# Editing an antibody Fv against a DUF2007 protein

The target was a DUF2007 domain-containing protein from Actinomycetota: MTTAEWQVLTALPHTIAVLLCGALRAEGLRAELERDALGVVYGLNSGGHATRVLVHPDDARPAFELLAELETPV

The starting Fv, numbered sequentially along each chain: VH: QVQLVQSGGGLVQPGGSLRVSCAASGFTFSDYAMDWVRQAPGKGFEWVGRSVDVGDEVTTEYAASVRGRFTISRHTSEDLLYLELNTVKTEDTAVYFCARKLRRGRPGEPLRRGFDIWGQGTMVTVSS VL: DIQMTQSPSSVSASVGDRVIITCRASQGIRTYLAWYQQKPGRAPRLLIYDASTLHSGVPSRFSGRGSGTEFTLTINSLQPEDFATYYCQQGRLFLITFGGGTKVEIK

The predicted pose of the binder on its target:
Amino acid sequence: MTTAEWQVLTALPHTIAVLLCGALRAEGLRAELERDALGVVYGLNSGGHATRVLVHPDDARPAFELLAELETPV
Amino acid sequence: QVQLVQSGGGLVQPGGSLRVSCAASGFTFSDYAMDWVRQAPGKGFEWVGRSVDVGDEVTTEYAASVRGRFTISRHTSEDLLYLELNTVKTEDTAVYFCARKLRRGRPGEPLRRGFDIWGQGTMVTVSS
Amino acid sequence: DIQMTQSPSSVSASVGDRVIITCRASQGIRTYLAWYQQKPGRAPRLLIYDASTLHSGVPSRFSGRGSGTEFTLTINSLQPEDFATYYCQQGRLFLITFGGGTKVEIK
Repeated sequence: MTTAEWQVLTALPHTIAVLLCGALRAEGLRAELERDALGVVYGLNSGGHATRVLVHPDDARPAFELLAELETPV
Repeated sequence: QVQLVQSGGGLVQPGGSLRVSCAASGFTFSDYAMDWVRQAPGKGFEWVGRSVDVGDEVTTEYAASVRGRFTISRHTSEDLLYLELNTVKTEDTAVYFCARKLRRGRPGEPLRRGFDIWGQGTMVTVSS
Repeated sequence: DIQMTQSPSSVSASVGDRVIITCRASQGIRTYLAWYQQKPGRAPRLLIYDASTLHSGVPSRFSGRGSGTEFTLTINSLQPEDFATYYCQQGRLFLITFGGGTKVEIK
């Protein structure tokens, strides 16, 4: 299975997407980023371009649960 | 087989700098978050920071007590993790451990939180 | 930040005794708690993660219980090699904090 077949968990500004992907990987979940090719070429890291956070389908449920935890203030 | 071997450290004056190194072996380094945790003499543990590979990038997080002064660098192709201590204070005196964060074992299993592999520790003494 | 309060700070016990160590979190941490054993001059050893799951190679005399804010580590039949300091650690999300430790001394 290639990452082209992975599930989109969410789309976020690139800096935040990198942090979420890091949190998922820290838990041992298979997560990758998918970024617009134009954003990469032009070096646009502003909030104007969304980066998709992809997860392996078998990791989607725990990935969604982790995302929900991040939305809950402590 | 699976191990973290540390080096570096030693005596440094307040305001100075030094580097602690951590070499991994026996596991796929890129699959794991790697943290630094310190223990002041006769005291408990304080988490220092974390590093995670994300594609070709490395994300880092730091405890508030060291943010802006310490830098974690991760050289994944060489299985190396570094902690650079800058602008050190006497309260930074501690044994510094690198630690491998637990990860999920198999799909469907619960998430794991904690550190299953630790380096042997490196003493850093900040004294004039 | 989530503070972890560990009790007692020390305990003296004999071989064969049951020892109970308690850890309290200042906020709910579900089951995101680990227990470690540390002997002088050594790195800590993971005993239990996810509050109650025994790590590989850890003797079954060690057990963990709890969820939310109250957690216990139990050593059911203390052995000479169990003389050590024990620490709890919470790991909810990015926040990593440790208890102050419990020194177990063998009489």

All structures and binding outcomes here were predicted, and none were measured.

## Trial 1

Set against the starting baseline, VH K101T/VL L93I was predicted to bind worse. VH Lys101, in CDR-H3, had hydrogen-bonded to the target's Ala26 backbone and paired with its Glu27, while VL Leu93, in CDR-L3, lay against target Glu69 and Leu70. The variant could not be placed reliably, but threonine was probably too short to replace lysine.

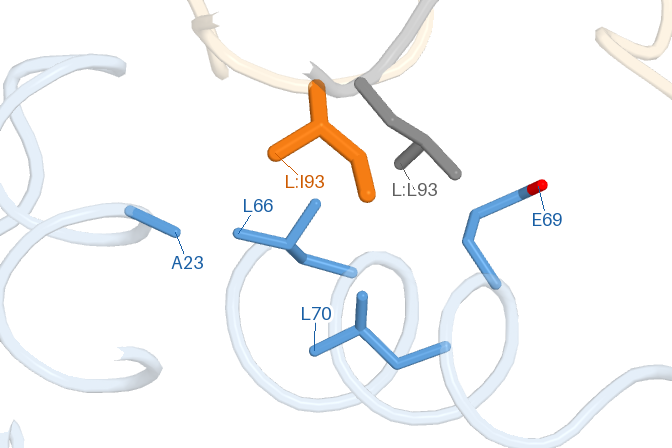
VL L93I by target Ala23, Leu66, Glu69 and Leu70, with the old side chain gray, the new orange and the target blue. Only one of the repeated predictions is pictured each time, with dashes for its possible hydrogen bonds; the text counts only contacts that most of the models share.

## Trial 2

With VH D53L/R104F, the modelled grip on the target was far worse. VH Asp53, in CDR-H2, had made a backbone hydrogen bond to target Arg25. VH Arg104, in CDR-H3, had contacted target Glu27 and Leu29 and formed a salt bridge with Asp59. No dependable pose emerged, though phenylalanine could not have supplied that bridge.

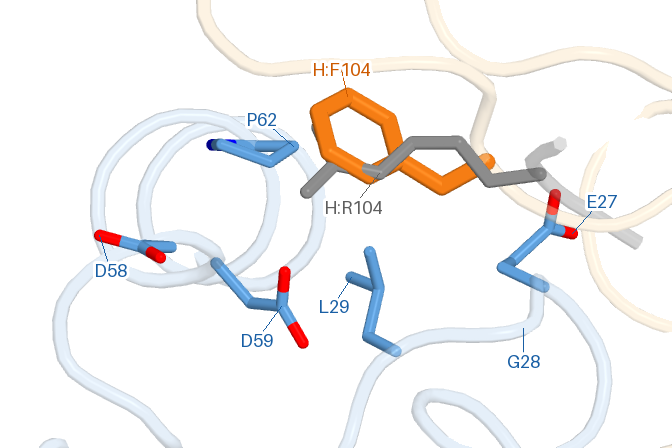
VH R104F near target Glu27, Leu29 and Asp59.

## Trial 3

Applied to the baseline, VH R104L/R113K strongly disfavored predicted binding. The edits removed the CDR-H3 arginines paired with target Asp59 and Glu27, respectively, and left the binding geometry uncertain. Lysine kept its charge, so the neutral leucine was a plausible cause, though neither edit was tested alone.

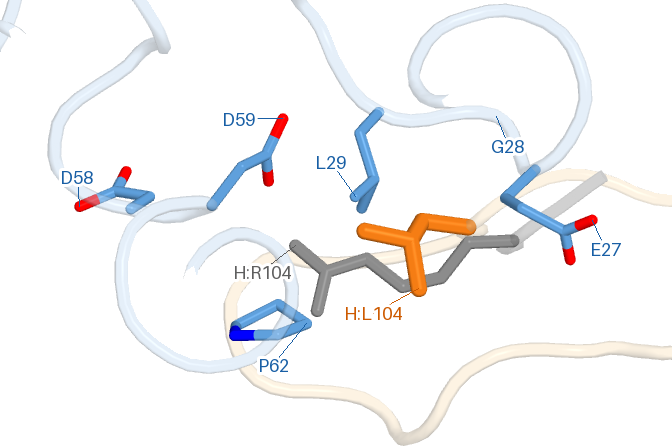
VH R104L near target Glu27, Leu29 and Asp59.

## Trial 4

The computed verdict on VH R113A/VL Y32N was that binding worsened. Alanine gave up the salt bridge from VH Arg113 to target Glu27, and asparagine replaced a CDR-L1 tyrosine that had rested on and hydrogen-bonded to target Glu69. The new pose was unresolved, but shorter side chains may have missed both glutamates.

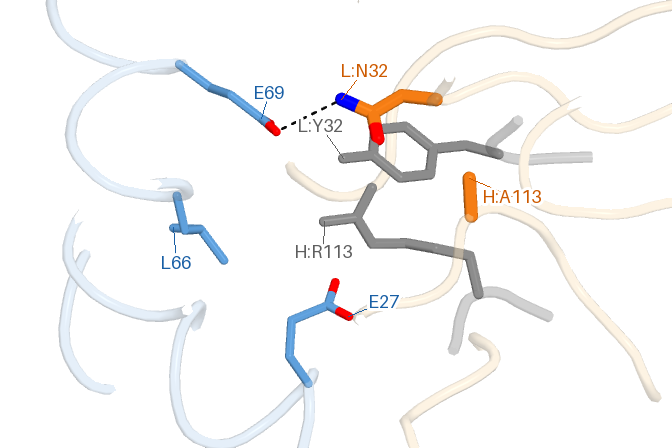
VH R113A and VL Y32N with target Glu27, Leu66 and Glu69.

## Trial 5

With VH V54K/L111P, the modelled association seemed to deteriorate sharply. VH Val54, in CDR-H2, had nestled against target Cys21 and Leu33, and VH Leu111, in CDR-H3, against target Glu27, Leu29 and Pro62. No convincing complex was found. Either a charge on a nonpolar patch or a proline constraining the loop could have been responsible.

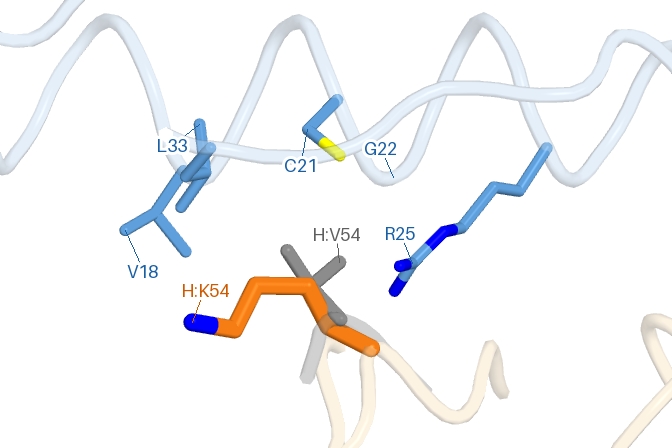
VH V54K near target Cys21, Arg25 and Leu33.

## Trial 6

The model indicated that VH R106K/VL L95M strengthened the interface. Neither position, in CDR-H3 and CDR-L3 respectively, touched the target consistently before or after, so the contacts did not explain the gain. Both edits entered the baseline.

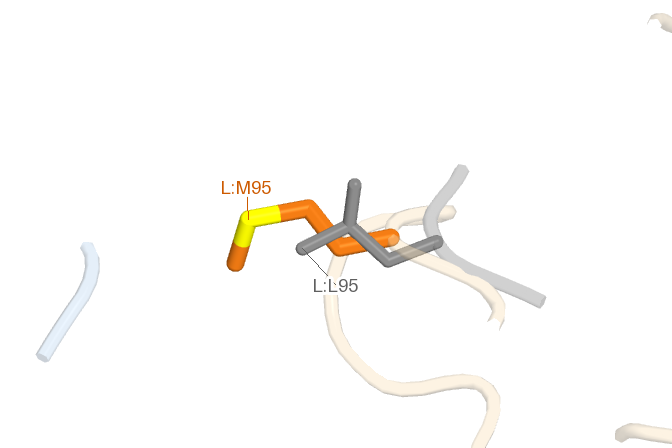
VL L95M, with no target residue close enough to be drawn.

## Trial 7

Against the new baseline, VH V54E/VL F94L was far inferior in predicted binding. VH Glu54 hydrogen-bonded to the target's Gly22 backbone and touched Arg25, but lost valine's contact with Leu33. VL Leu94, in CDR-L3, kept phenylalanine's contact with target Ala23 and added Leu70. Partly burying a carboxylate, or losing the aromatic ring, may have outweighed these additions.

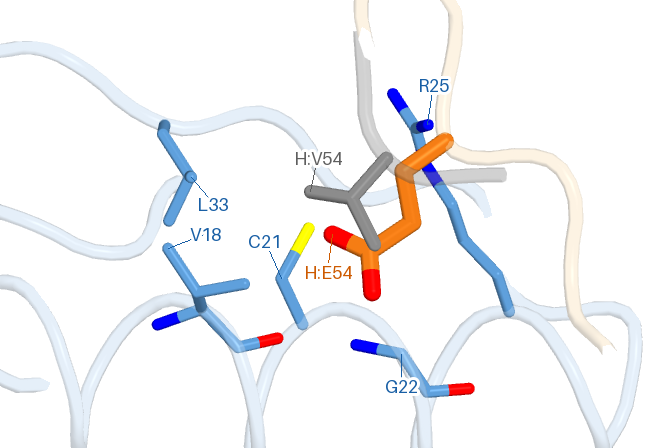
VH V54E near target Cys21, Gly22, Arg25 and Leu33.

## Trial 8

With VH R103G/VL Y32R, the Fv was expected to grip about as well as the baseline. VL Arg32 gained a salt bridge to target Glu69. Glycine at VH 103, in CDR-H3, gave up arginine's contact with target Gly28, and neighboring VH Arg104 lost its backbone hydrogen bond to target Glu27. Gains and losses may have cancelled, and neither edit was kept.

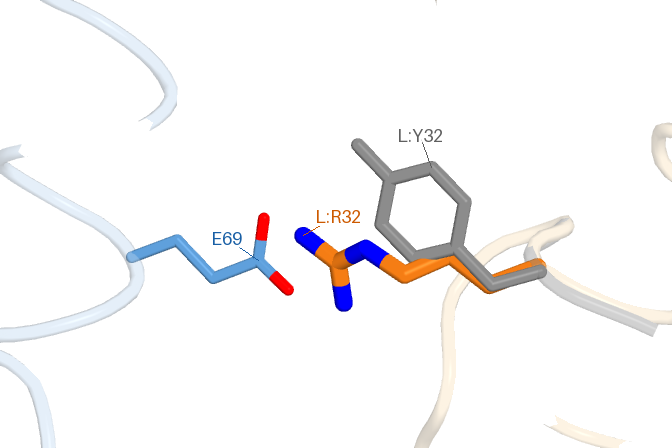
VL Y32R beside target Glu69.

## Trial 9

VH R112Q disfavored binding in the prediction. Arginine and glutamine at this CDR-H3 position both only grazed target Glu27, so direct contacts explained little. The positive charge may have helped at a distance, by attraction to that acidic region.

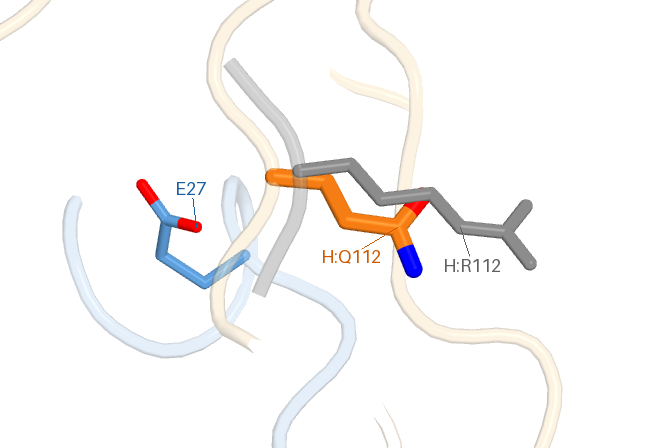
VH R112Q near target Glu27.

## Trial 10

For VH R112H/VL Q27Y, computed binding worsened greatly. VH His112 gained a hydrogen bond to target Glu27, but VH Arg104 and Leu111 lost their contacts with that residue. VL Tyr27, in CDR-L1, met target Val74 as glutamine had. Histidine is mostly neutral, so the result again fitted a role for charge at VH 112, although the tyrosine could have contributed.

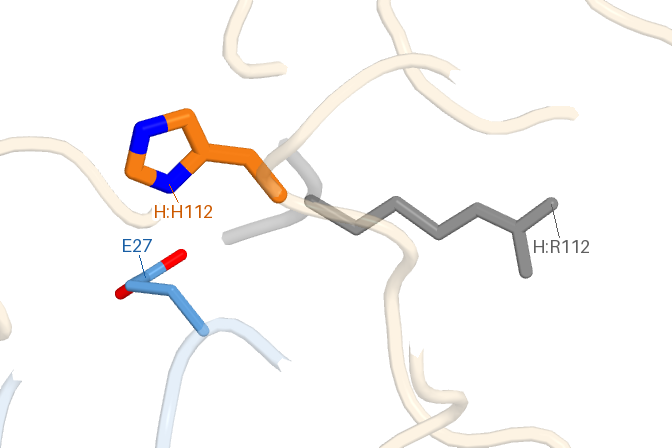
VH R112H near target Glu27.

## Trial 11

With VH V54Q, the predicted association seemed to deteriorate. Glutamine kept the contact with target Cys21, touched Gly22 and hydrogen-bonded to the Val18 backbone, but left Leu33. This single edit suggested that compact nonpolar packing mattered more here than an added hydrogen bond, consistent with the lysine and glutamate variants.

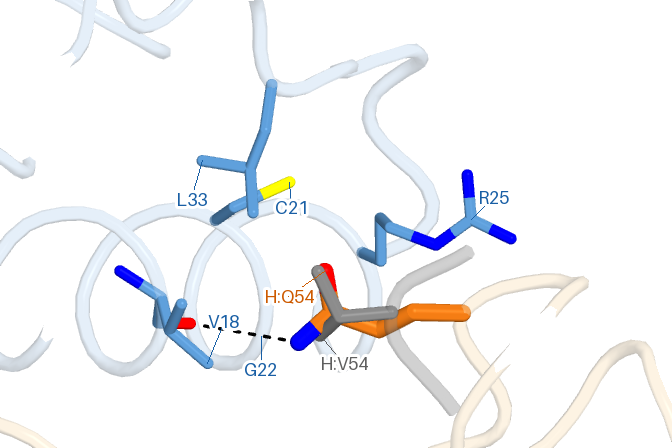
VH V54Q near target Val18, Cys21, Gly22 and Leu33.

## Trial 12

According to the model, VH K101Y strengthened the interface. Tyrosine surrendered lysine's salt bridge to target Glu27 and its hydrogen bond to the Ala26 backbone, but lay across both residues and hydrogen-bonded to Glu27. VL Leu93 also gained contacts with target Ala23 and Glu69. A broad ring with a polar tip apparently suited this helix end, and the edit joined the baseline.

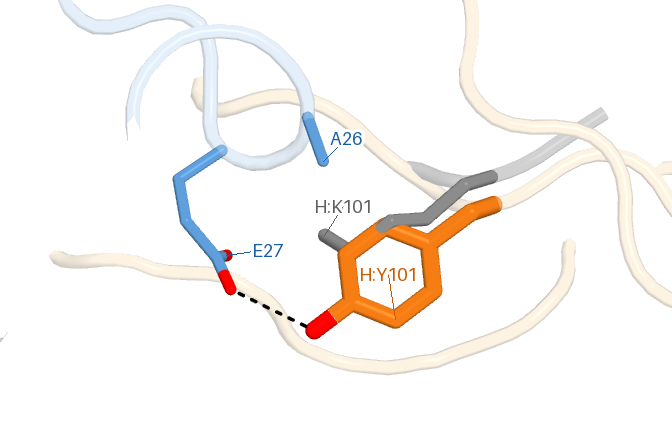
VH K101Y beside target Ala26 and Glu27.

## Trial 13

Compared with that baseline, VL Q27I/L93V was superior in computed binding. VL Ile27 settled against target Val74, which glutamine had only brushed. The smaller VL Val93 no longer reached target Ala23, but kept Leu66, Leu70 and a backbone hydrogen bond to Glu69. Better nonpolar fit may have offset a lost salt bridge between VL Arg92 and target Glu69. Both edits were carried forward, their separate shares unknown.

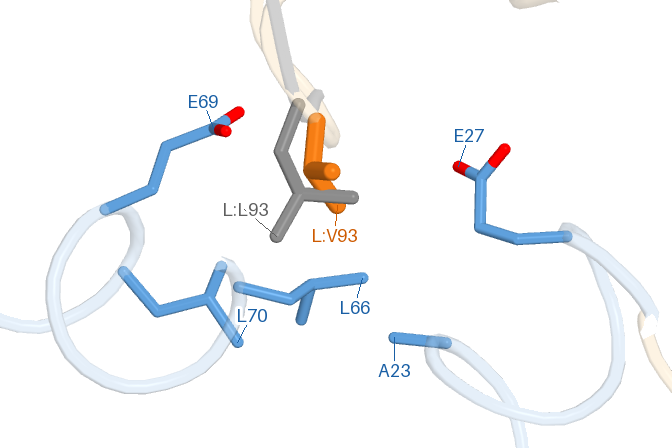
VL L93V near target Ala23, Leu66, Glu69 and Leu70.

## Trial 14

With VH Y101L/VL M95S, the predicted grip was much worse. VH Leu101 still touched target Ala26 but lost both packing and hydrogen bonding with Glu27. VL Met95 by now rested on target Val74, which serine scarcely reached. VH Arg104 also came away from target Gly28 and Leu29. Either edit could have loosened the fit.

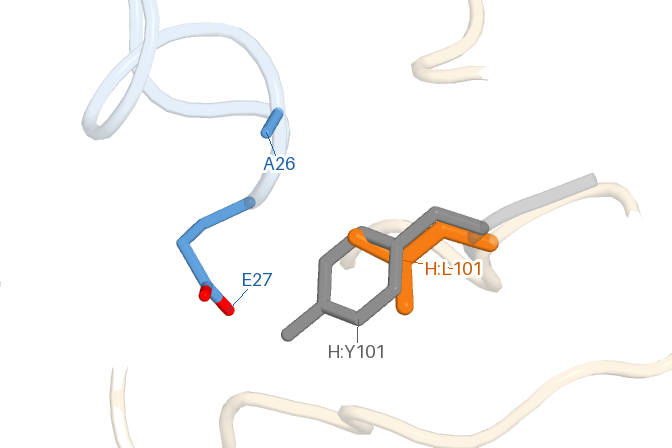
VH Y101L beside target Ala26 and Glu27.

## Trial 15

VH Y101S/VL V93G heavily disfavored modelled binding, and the variant had no trustworthy pose. Serine removed the ring covering target Ala26 and Glu27, and glycine removed the side chain against target Leu66 and Leu70. Both changes probably left gaps at the interface.

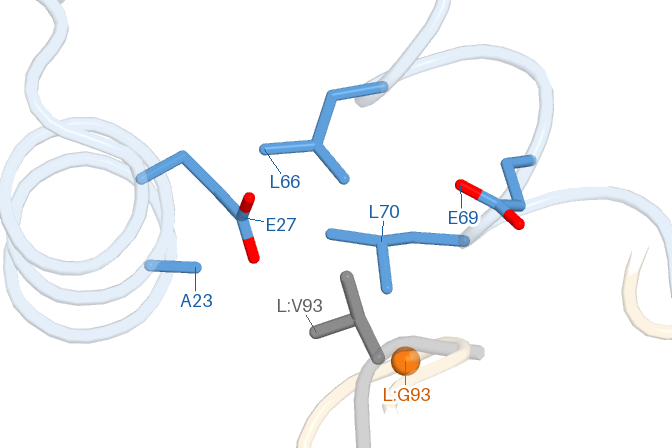
VL V93G near target Leu66, Glu69 and Leu70.

## The best design and what the target wants

The best design came from trial 13 and carried VH K101Y/R106K and VL Q27I/L93V/L95M. It was predicted to bind far better than the start, with a confidently modelled interface.

Its sequence: VH: QVQLVQSGGGLVQPGGSLRVSCAASGFTFSDYAMDWVRQAPGKGFEWVGRSVDVGDEVTTEYAASVRGRFTISRHTSEDLLYLELNTVKTEDTAVYFCARYLRRGKPGEPLRRGFDIWGQGTMVTVSS VL: DIQMTQSPSSVSASVGDRVIITCRASIGIRTYLAWYQQKPGRAPRLLIYDASTLHSGVPSRFSGRGSGTEFTLTINSLQPEDFATYYCQQGRVFMITFGGGTKVEIK

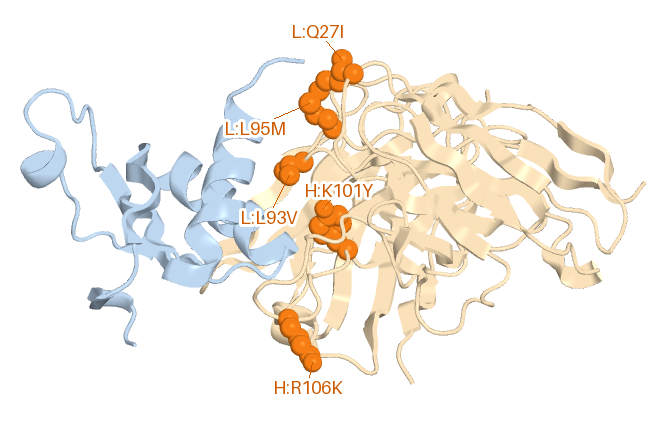
The final complex, with the target pale blue, the binder pale orange and the side chains that differ from the start as orange spheres.

The predictions favored tyrosine at VH 101, covering target Ala26 and hydrogen-bonding to Glu27. Around it they favored arginines facing acidic groups: VH Arg104 at target Asp59, VH Arg113 at target Glu27 and Glu69, and VH Arg112 nearby.

Elsewhere they favored nonpolar side chains: VH Val54 against target Val18 and Cys21, VL Val93 and Phe94 against the helical patch of target Leu19, Ala23, Leu66 and Leu70, and VL Ile27 and Met95 against target Val74.

They argued against long polar or charged residues at VH 54, removing the charge at VH 104, 112 or 113, and side chains at VH 101 unable to bond with target Glu27. Much of this rested on paired edits, with the most direct evidence at VH 54, 101 and 112.